The target is a polyketide cyclase from Mesorhizobium.

Target sequence: MEIRETPTAEAGMLIRRPVGEVFEAIVDPVITTKFWFTHGSGRLDSGKQVRWKWRMYDVSTAVDVSEIVKDRKIVMQWSDPPTTVVWTFTEMPGKATFIEVRNFGFAGSGDEQVKEAVGSTGGLTVGLIGDRHPKGLHSSS

Starting binder: QKSKKEIREMAEKRLKELLKKFEEADDDDEIELIGLSIMANAITESQLLGRPVVDPLSASKGNVSIRIRTVSN

Backbone model:
Amino acid sequence: MEIRETPTAEAGMLIRRPVGEVFEAIVDPVITTKFWFTHGSGRLDSGKQVRWKWRMYDVSTAVDVSEIVKDRKIVMQWSDPPTTVVWTFTEMPGKATFIEVRNFGFAGSGDEQVKEAVGSTGGLTVGLIGDRHPKGLHSSS
Amino acid sequence: QKSKKEIREMAEKRLKELLKKFEEADDDDEIELIGLSIMANAITESQLLGRPVVDPLSASKGNVSIRIRTVSN
Repeated sequence: MEIRETPTAEAGMLIRRPVGEVFEAIVDPVITTKFWFTHGSGRLDSGKQVRWKWRMYDVSTAVDVSEIVKDRKIVMQWSDPPTTVVWTFTEMPGKATFIEVRNFGFAGSGDEQVKEAVGSTGGLTVGLIGDRHPKGLHSSS
Repeated sequence: QKSKKEIREMAEKRLKELLKKFEEADDDDEIELIGLSIMANAITESQLLGRPVVDPLSASKGNVSIRIRTVSN
């Protein structure tokens, strides 16, 4: 099986909060530990290194922050060998923010990436219909 | 000892638990926080295992829509 040279893990979501609040949720470990890693050594800051720990997995990583553009973008490297993570924050109408993250630059050739990918379970898609959306009449549940 | 397979299974179980909480959540703040957690845990899975693969996921509720994927070819 052949795949592209450099697969990228991507995720994104819309949040009904101002961009500064969403940005701080990623930068400030007081907030971030409510939903992600369990310990952080400090705020993300340009040209600085912090440490993140996931107690549940008994693992940790150094995180090197290469760039911060306030309320807009965070570029960091993490893990060993390192990959690059880019967070972007886009202001949306109605005091909302679209947050997006990409993780890429995994070491090795396409062949190595294929070997690592073979262990994946099949794709999982979970479709949820917005239950408070005024779109159509749902009967229920 | 804790293997990559074991860590993957733990991360998959955590993601499934978060999806259940997402489905059960009634409060917009809770929905958004769980959404961030789902997003972050999917990226963490790829990183803890040293590879770019995440299982594709789409979920939406209220004003929150989450999409997670690995882009290959």

Nothing here was measured: all structures and all effects on binding are a model's predictions.

Our model estimates that Q1M+S46V boosts binding over the starting design. On the binder's second helix, S46 hydrogen bonds to target N103, whereas valine rests against target A9, so a small nonpolar group may suit this spot. The new N-terminal methionine grazes target D58, and as the binder resettles, its T44 gains a hydrogen bond to target W54. Neither substitution can be credited alone. This variant becomes the reference.

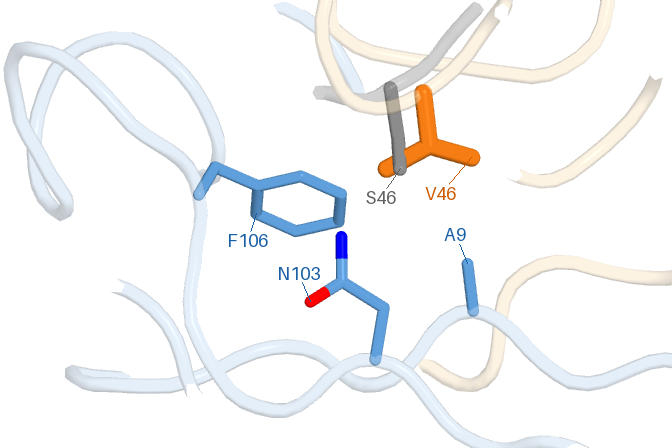
S46V near target A9, N103 and F106, with the old side chain gray, the new one orange and target residues blue. Here and below, any dashes link polar atoms that lie close in one sampled model; some don't hold up in repeat predictions, and the text doesn't count them.

For M10I+E32V+A40G, the binding prediction is about level with the reference, which stays. In the first helix, isoleucine covers target M56 and Y57 as methionine does. In the second, V32 trades a salt bridge with target R17 for plain contact, while G40 loses touch with target F35 but keeps the backbone hydrogen bond to W36. New contacts around target M56 and Y57 may offset these losses.

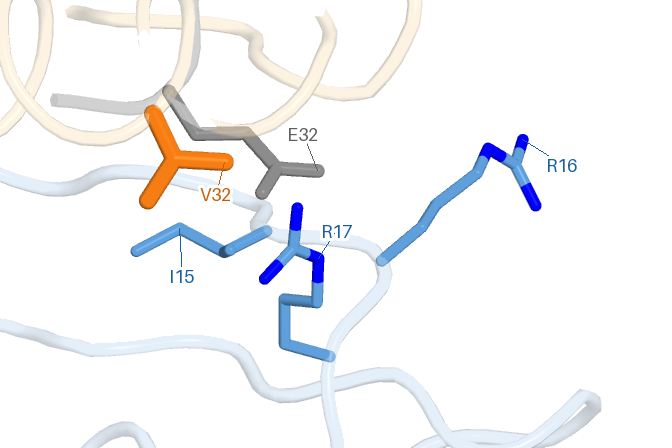
E32V beside target I15, R16 and R17.

Variant L33P+R69Y gives a large predicted loss of affinity and is dropped. Proline removes the leucine's contact with target F35 and, lacking an amide hydrogen, may strain the second helix. On the binder's second strand, tyrosine still hydrogen bonds to target E10, but the arginine's salt bridge and backbone pairing are both gone. Either change could be responsible.

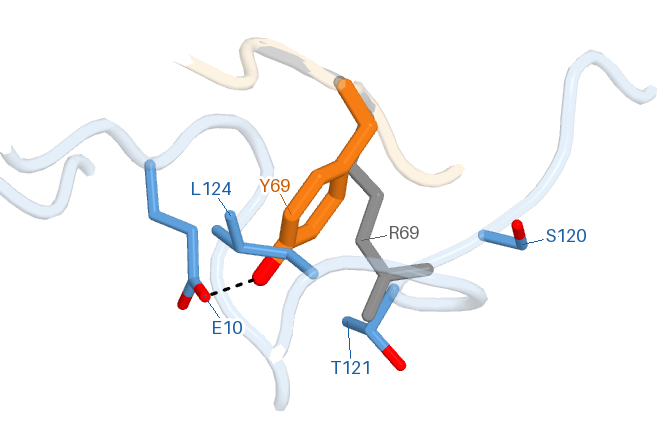
R69Y with target E10, S120, T121 and L124, the old binder overlaid on the new pose.

The model estimates that I7M+V64R+T70L greatly diminishes binding, so the reference stands. M7, in the first helix, reaches target V59 as well as Y57, and L70, on the second strand, settles against target A9. However, R64 on that strand puts a positive charge near target R16, a plausible source of repulsion. Binder L36 and M39 also lose hold of target M13.

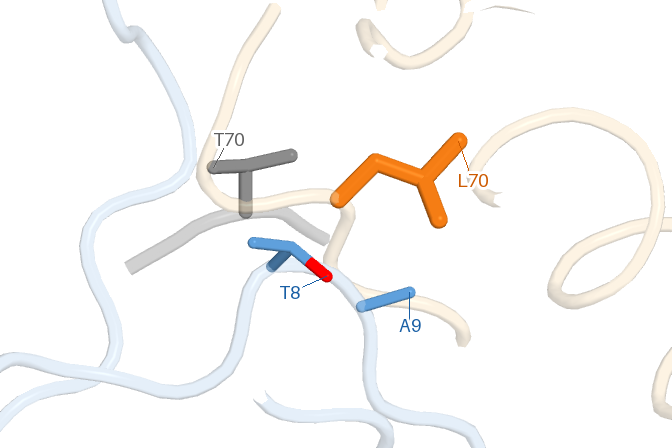
T70L next to target T8 and A9, with the old binder superposed on the new pose.

With I66L+V71I, binding is predicted to weaken, and the pair is set aside. Both substitutions lie on the second strand. L66 sits more firmly against target M13, while I71 keeps its backbone bond to target T8 but loses valine's contact with E10. Binder M39 also leaves target W87, so even these conservative swaps appear to disturb the wider fit.

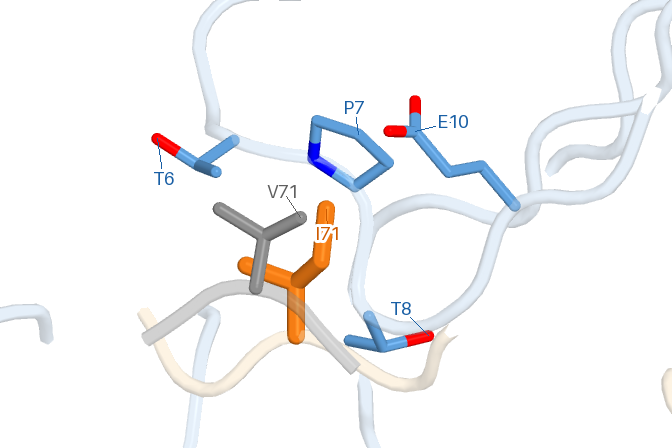
V71I among target T6, P7, T8 and E10, with the old binder overlaid.

Variant N63D+T70I comes out near parity in predicted affinity and is not kept. In the loop before the second strand, aspartate adds a salt bridge to the asparagine's contact with target R16. I70 leans on target A9, which threonine only brushes. Both look chemically favorable, and the contacts do not explain why no gain follows.

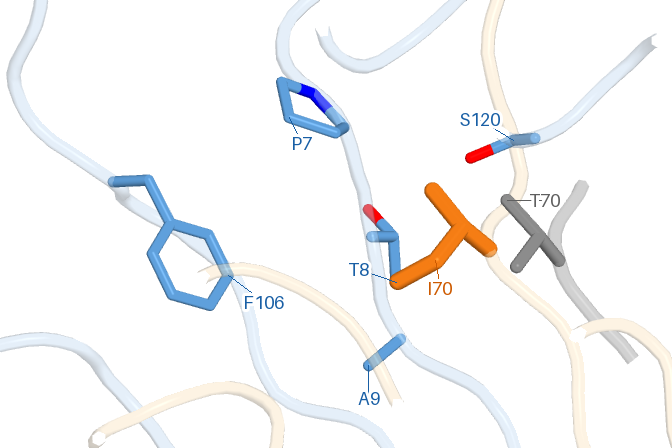
T70I with target P7, T8, A9, F106 and S120.

Our model estimates that V46S+R69K sharply reduces binding, leaving the reference in place. Serine gives up valine's contact with target A9 without recovering the hydrogen bond to N103. Lysine keeps the backbone pairing with target E10 but forms no salt bridge, so positive charge alone seems not to replace arginine's longer, forked side chain. The reversion at 46 may share the blame.

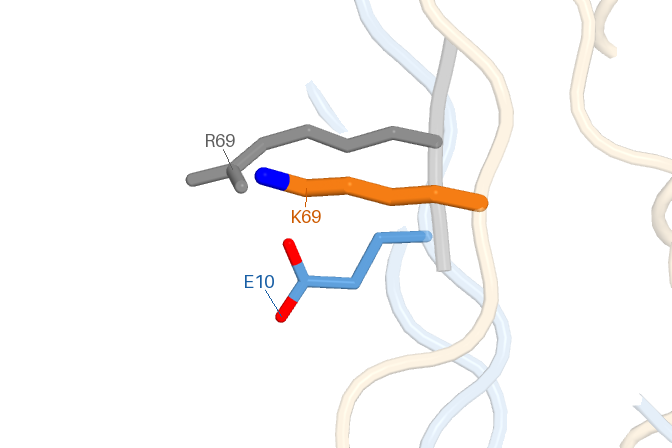
R69K opposite target E10.

The call for M10F+I66W is that predicted binding is essentially unchanged, and the reference holds. F10 lies against target M56 and Y57, as methionine and isoleucine do, suggesting a patch that accepts varied hydrophobic shapes. W66 makes fuller contact with target M13 than isoleucine, but binder M39 loses target W87.

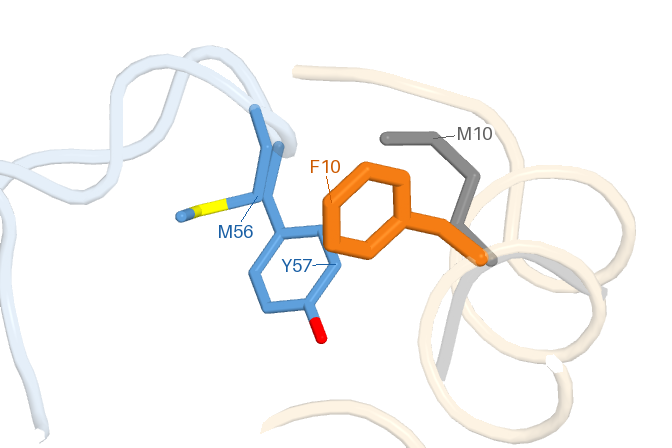
M10F against target M56 and Y57, with the old binder laid over the new pose.

Variant M1I+S37M+N63V brings a steep drop in predicted affinity and is discarded. On the second helix, methionine still touches target F35 but cannot make serine's hydrogen bond to its backbone. I1 loses the light contact with target D58, and V63 stays against target R16 with no polar group to offer. The salt bridge from binder E32 to target R17 also breaks, so lost polar contacts may contribute.

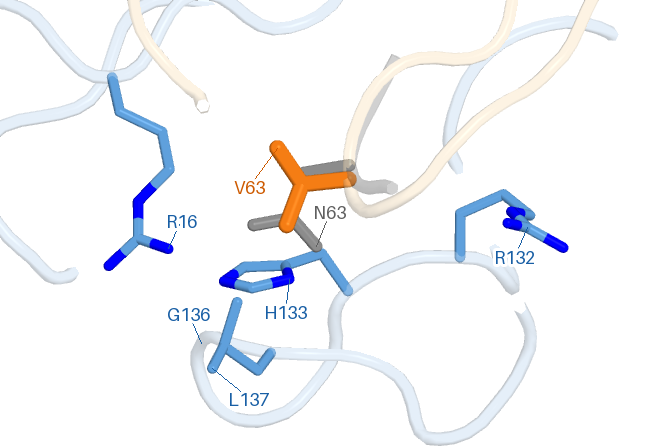
N63V near target R16, R132, H133, G136 and L137, with the old binder overlaid.

The model estimates that Q47K+P56D+R67S strengthens binding. On the second helix, lysine keeps glutamine's contact with target W78 and extends to T61, probably helped by its long aliphatic stem. Position 56, on the first strand, has no lasting contact as either residue, and S67 preserves the backbone pairing with target G12. Binder I43 also gains target V85. The contributions cannot be separated, and all three pass into the new reference.

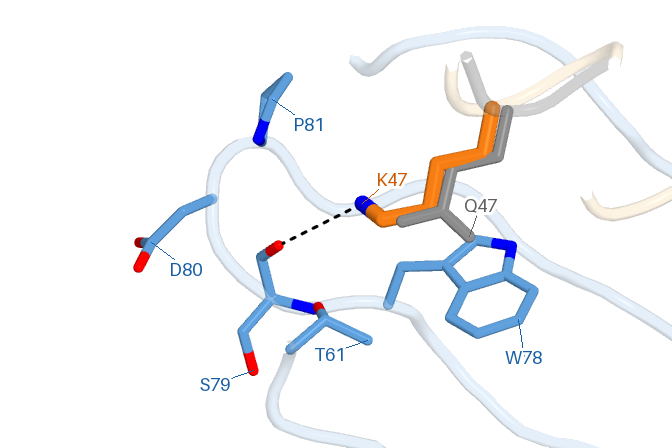
Q47K with target T61, W78, S79, D80 and P81, the old binder superposed.

For S37W+S65I+V71S, predicted binding is much weaker, so the reference stays. W37 retains both the contact and the hydrogen bond with target F35. On the second strand, I65 and S71 keep their backbone bonds to target L14 and T8, adding side-chain contact with L14 and a hydrogen bond to the backbone of P7. The contacts leave this result unexplained, though tryptophan's bulk may be awkward where serine sat.

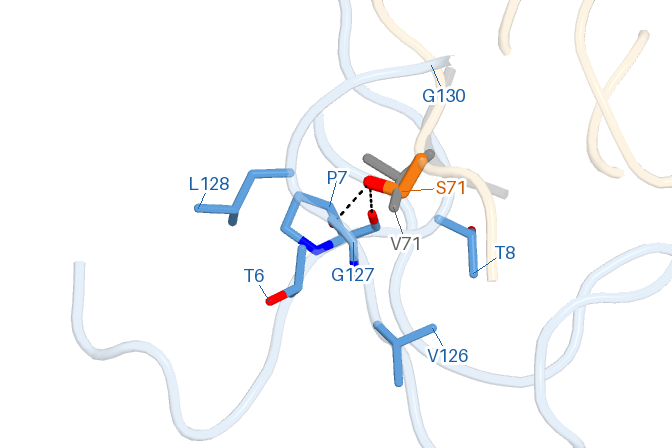
V71S near target T6, P7, T8 and V126, with the old binder overlaid.

Variant A11F+L36V+I43L shows a large predicted affinity loss and is not retained. On the second helix, V36 still meets target M13 and F35, while L43 adds target W36, W78 and W87 to isoleucine's V85 and V101. In the first helix, F11 presses on target Y57, which alanine only skims. Binder K2, I7 and M10 lose contacts with target M56 or Y57, so the larger residue may be displacing that helix.

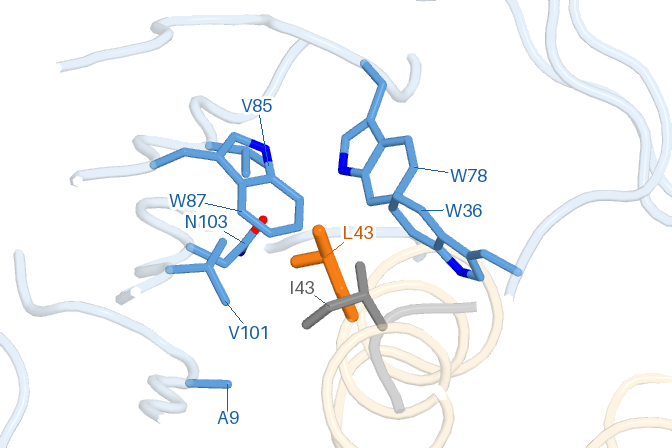
I43L surrounded by target W36, W78, V85, W87 and V101.

Our model estimates that S58P+S65L lowers binding, and the reference is unchanged. P58 remains only loosely in touch with target V126 and now grazes L124, while L65 keeps serine's backbone bond to target L14. The contacts reveal little, though proline may distort the binder's first strand.

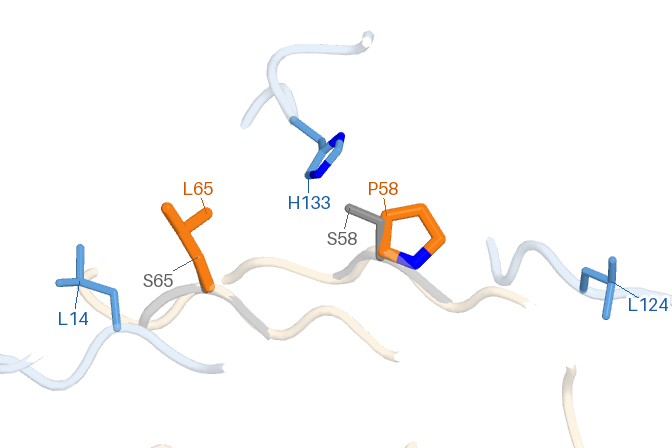
S65L and S58P with target L14, L124 and H133, the old binder overlaid.

With A11M+S37V+V64S, the prediction is weaker binding, and the variant is left behind. M11 leans on target Y57, and binder K2 loses its backbone bond there, as it does alongside F11. V37 touches target F35 without the hydrogen bond, and S64 gives up valine's contact with target M13. Binder E32 also loses its salt bridge to target R17. Any of these could matter.

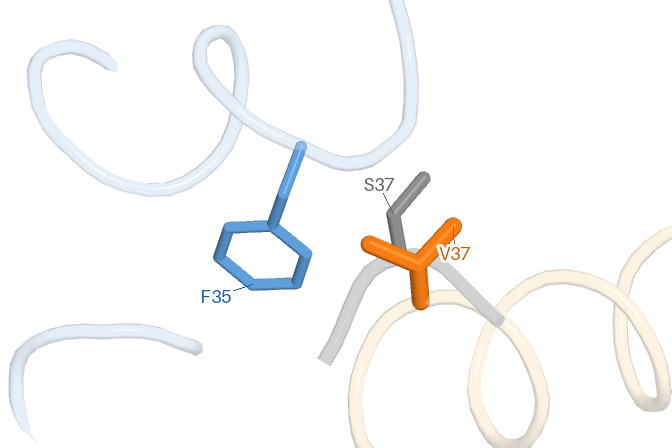
S37V beside target F35.

Variant D28E+S58E+N63D yields a predicted affinity gain and becomes the reference. D63 again forms a salt bridge with target R16. E28, early in the second helix, now just reaches R16, and E58 skims target V126, L128 and I129. Added negative charge near the arginine is a plausible benefit, but N63D gives no gain when paired with T70I, so it cannot take sole credit.

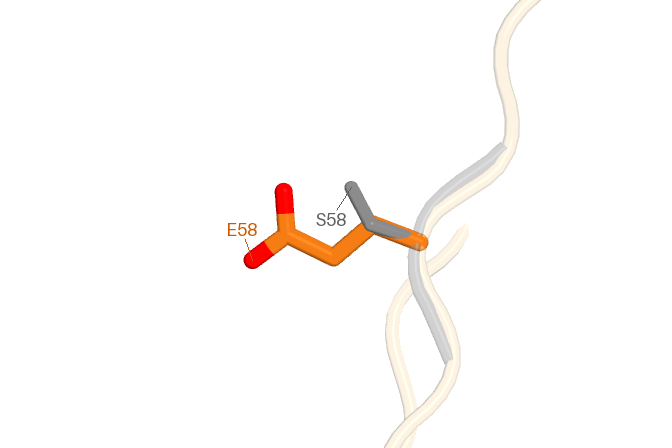
S58E with the old binder overlaid and no target residue close enough to draw.

The model estimates that M1Q+D55K+D56E weakens binding substantially, so it is not adopted. In the reference, M1 now hydrogen bonds through its backbone to target D58; glutamine touches D58 and V59 without those bonds. In the loop before the first strand, K55 exchanges aspartate's contact with target G123 for a backbone bond to L124, while E56 stays peripheral. Binder I43, T44 and V46 lose their links to target V85, W54 and N103, suggesting that the second helix sits less well.

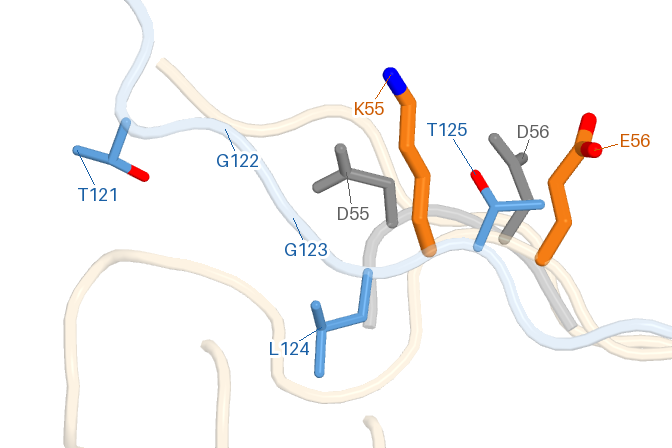
D55K and D56E near target T121, G122, G123, L124 and T125.

The best design overall is Q1M+D28E+S46V+Q47K+P56D+S58E+N63D+R67S. Its predicted binding is far better than the starting design's, and the interface is modelled with confidence.

Final binder: MKSKKEIREMAEKRLKELLKKFEEADDEDEIELIGLSIMANAITEVKLLGRPVVDDLEASKGDVSISIRTVSN

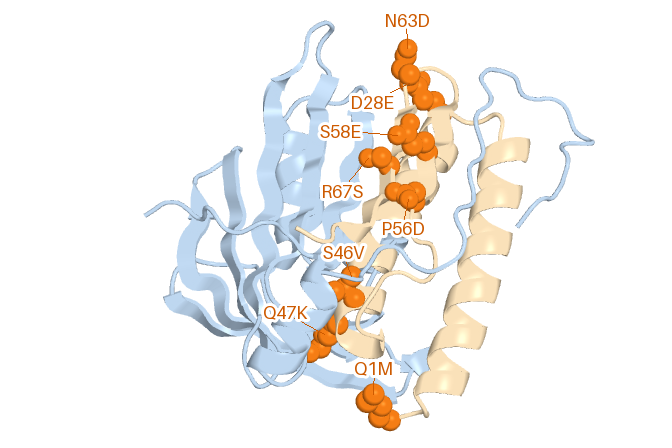
The whole final complex, with the target pale blue, the binder pale orange and side chains that differ from the start as orange spheres.

The predictions favor a largely hydrophobic helix laid against the target's strands and aromatic residues. Binder L33, L36 and A40 gather around target F35, M39 reaches W87 and I99, and I43 meets W78, V85 and V101. Small polar residues supply hydrogen bonds, from binder S37 to the backbone of target F35 and from T44 to W36 and W54. Valine is favored at 46, and lysine at 47, where it finally hydrogen bonds to target T61 and S79.

Alongside, binder positions 65, 67, 69 and 71 pair through their backbones with target L14, G12, E10 and T8, with arginine preferred at 69 for its salt bridge. Acidic residues at binder 29, 32 and 63 complement target R16 and R17, although the bridge from 32 appears dispensable in one variant. Target M56 to V59 hold the binder's N-terminal region, favoring methionine at 1 and accepting several hydrophobic residues at 10.

Because substitutions always come in groups, the warnings are tentative. The predictions disfavor proline at binder 33 or 58, positive charge at 64, larger residues at 11, hydrophobic replacements for S37 or S65, and replacing R69 or V71. Extra hydrophobic contact does not reliably improve predicted binding, particularly when existing contacts are lost along the way.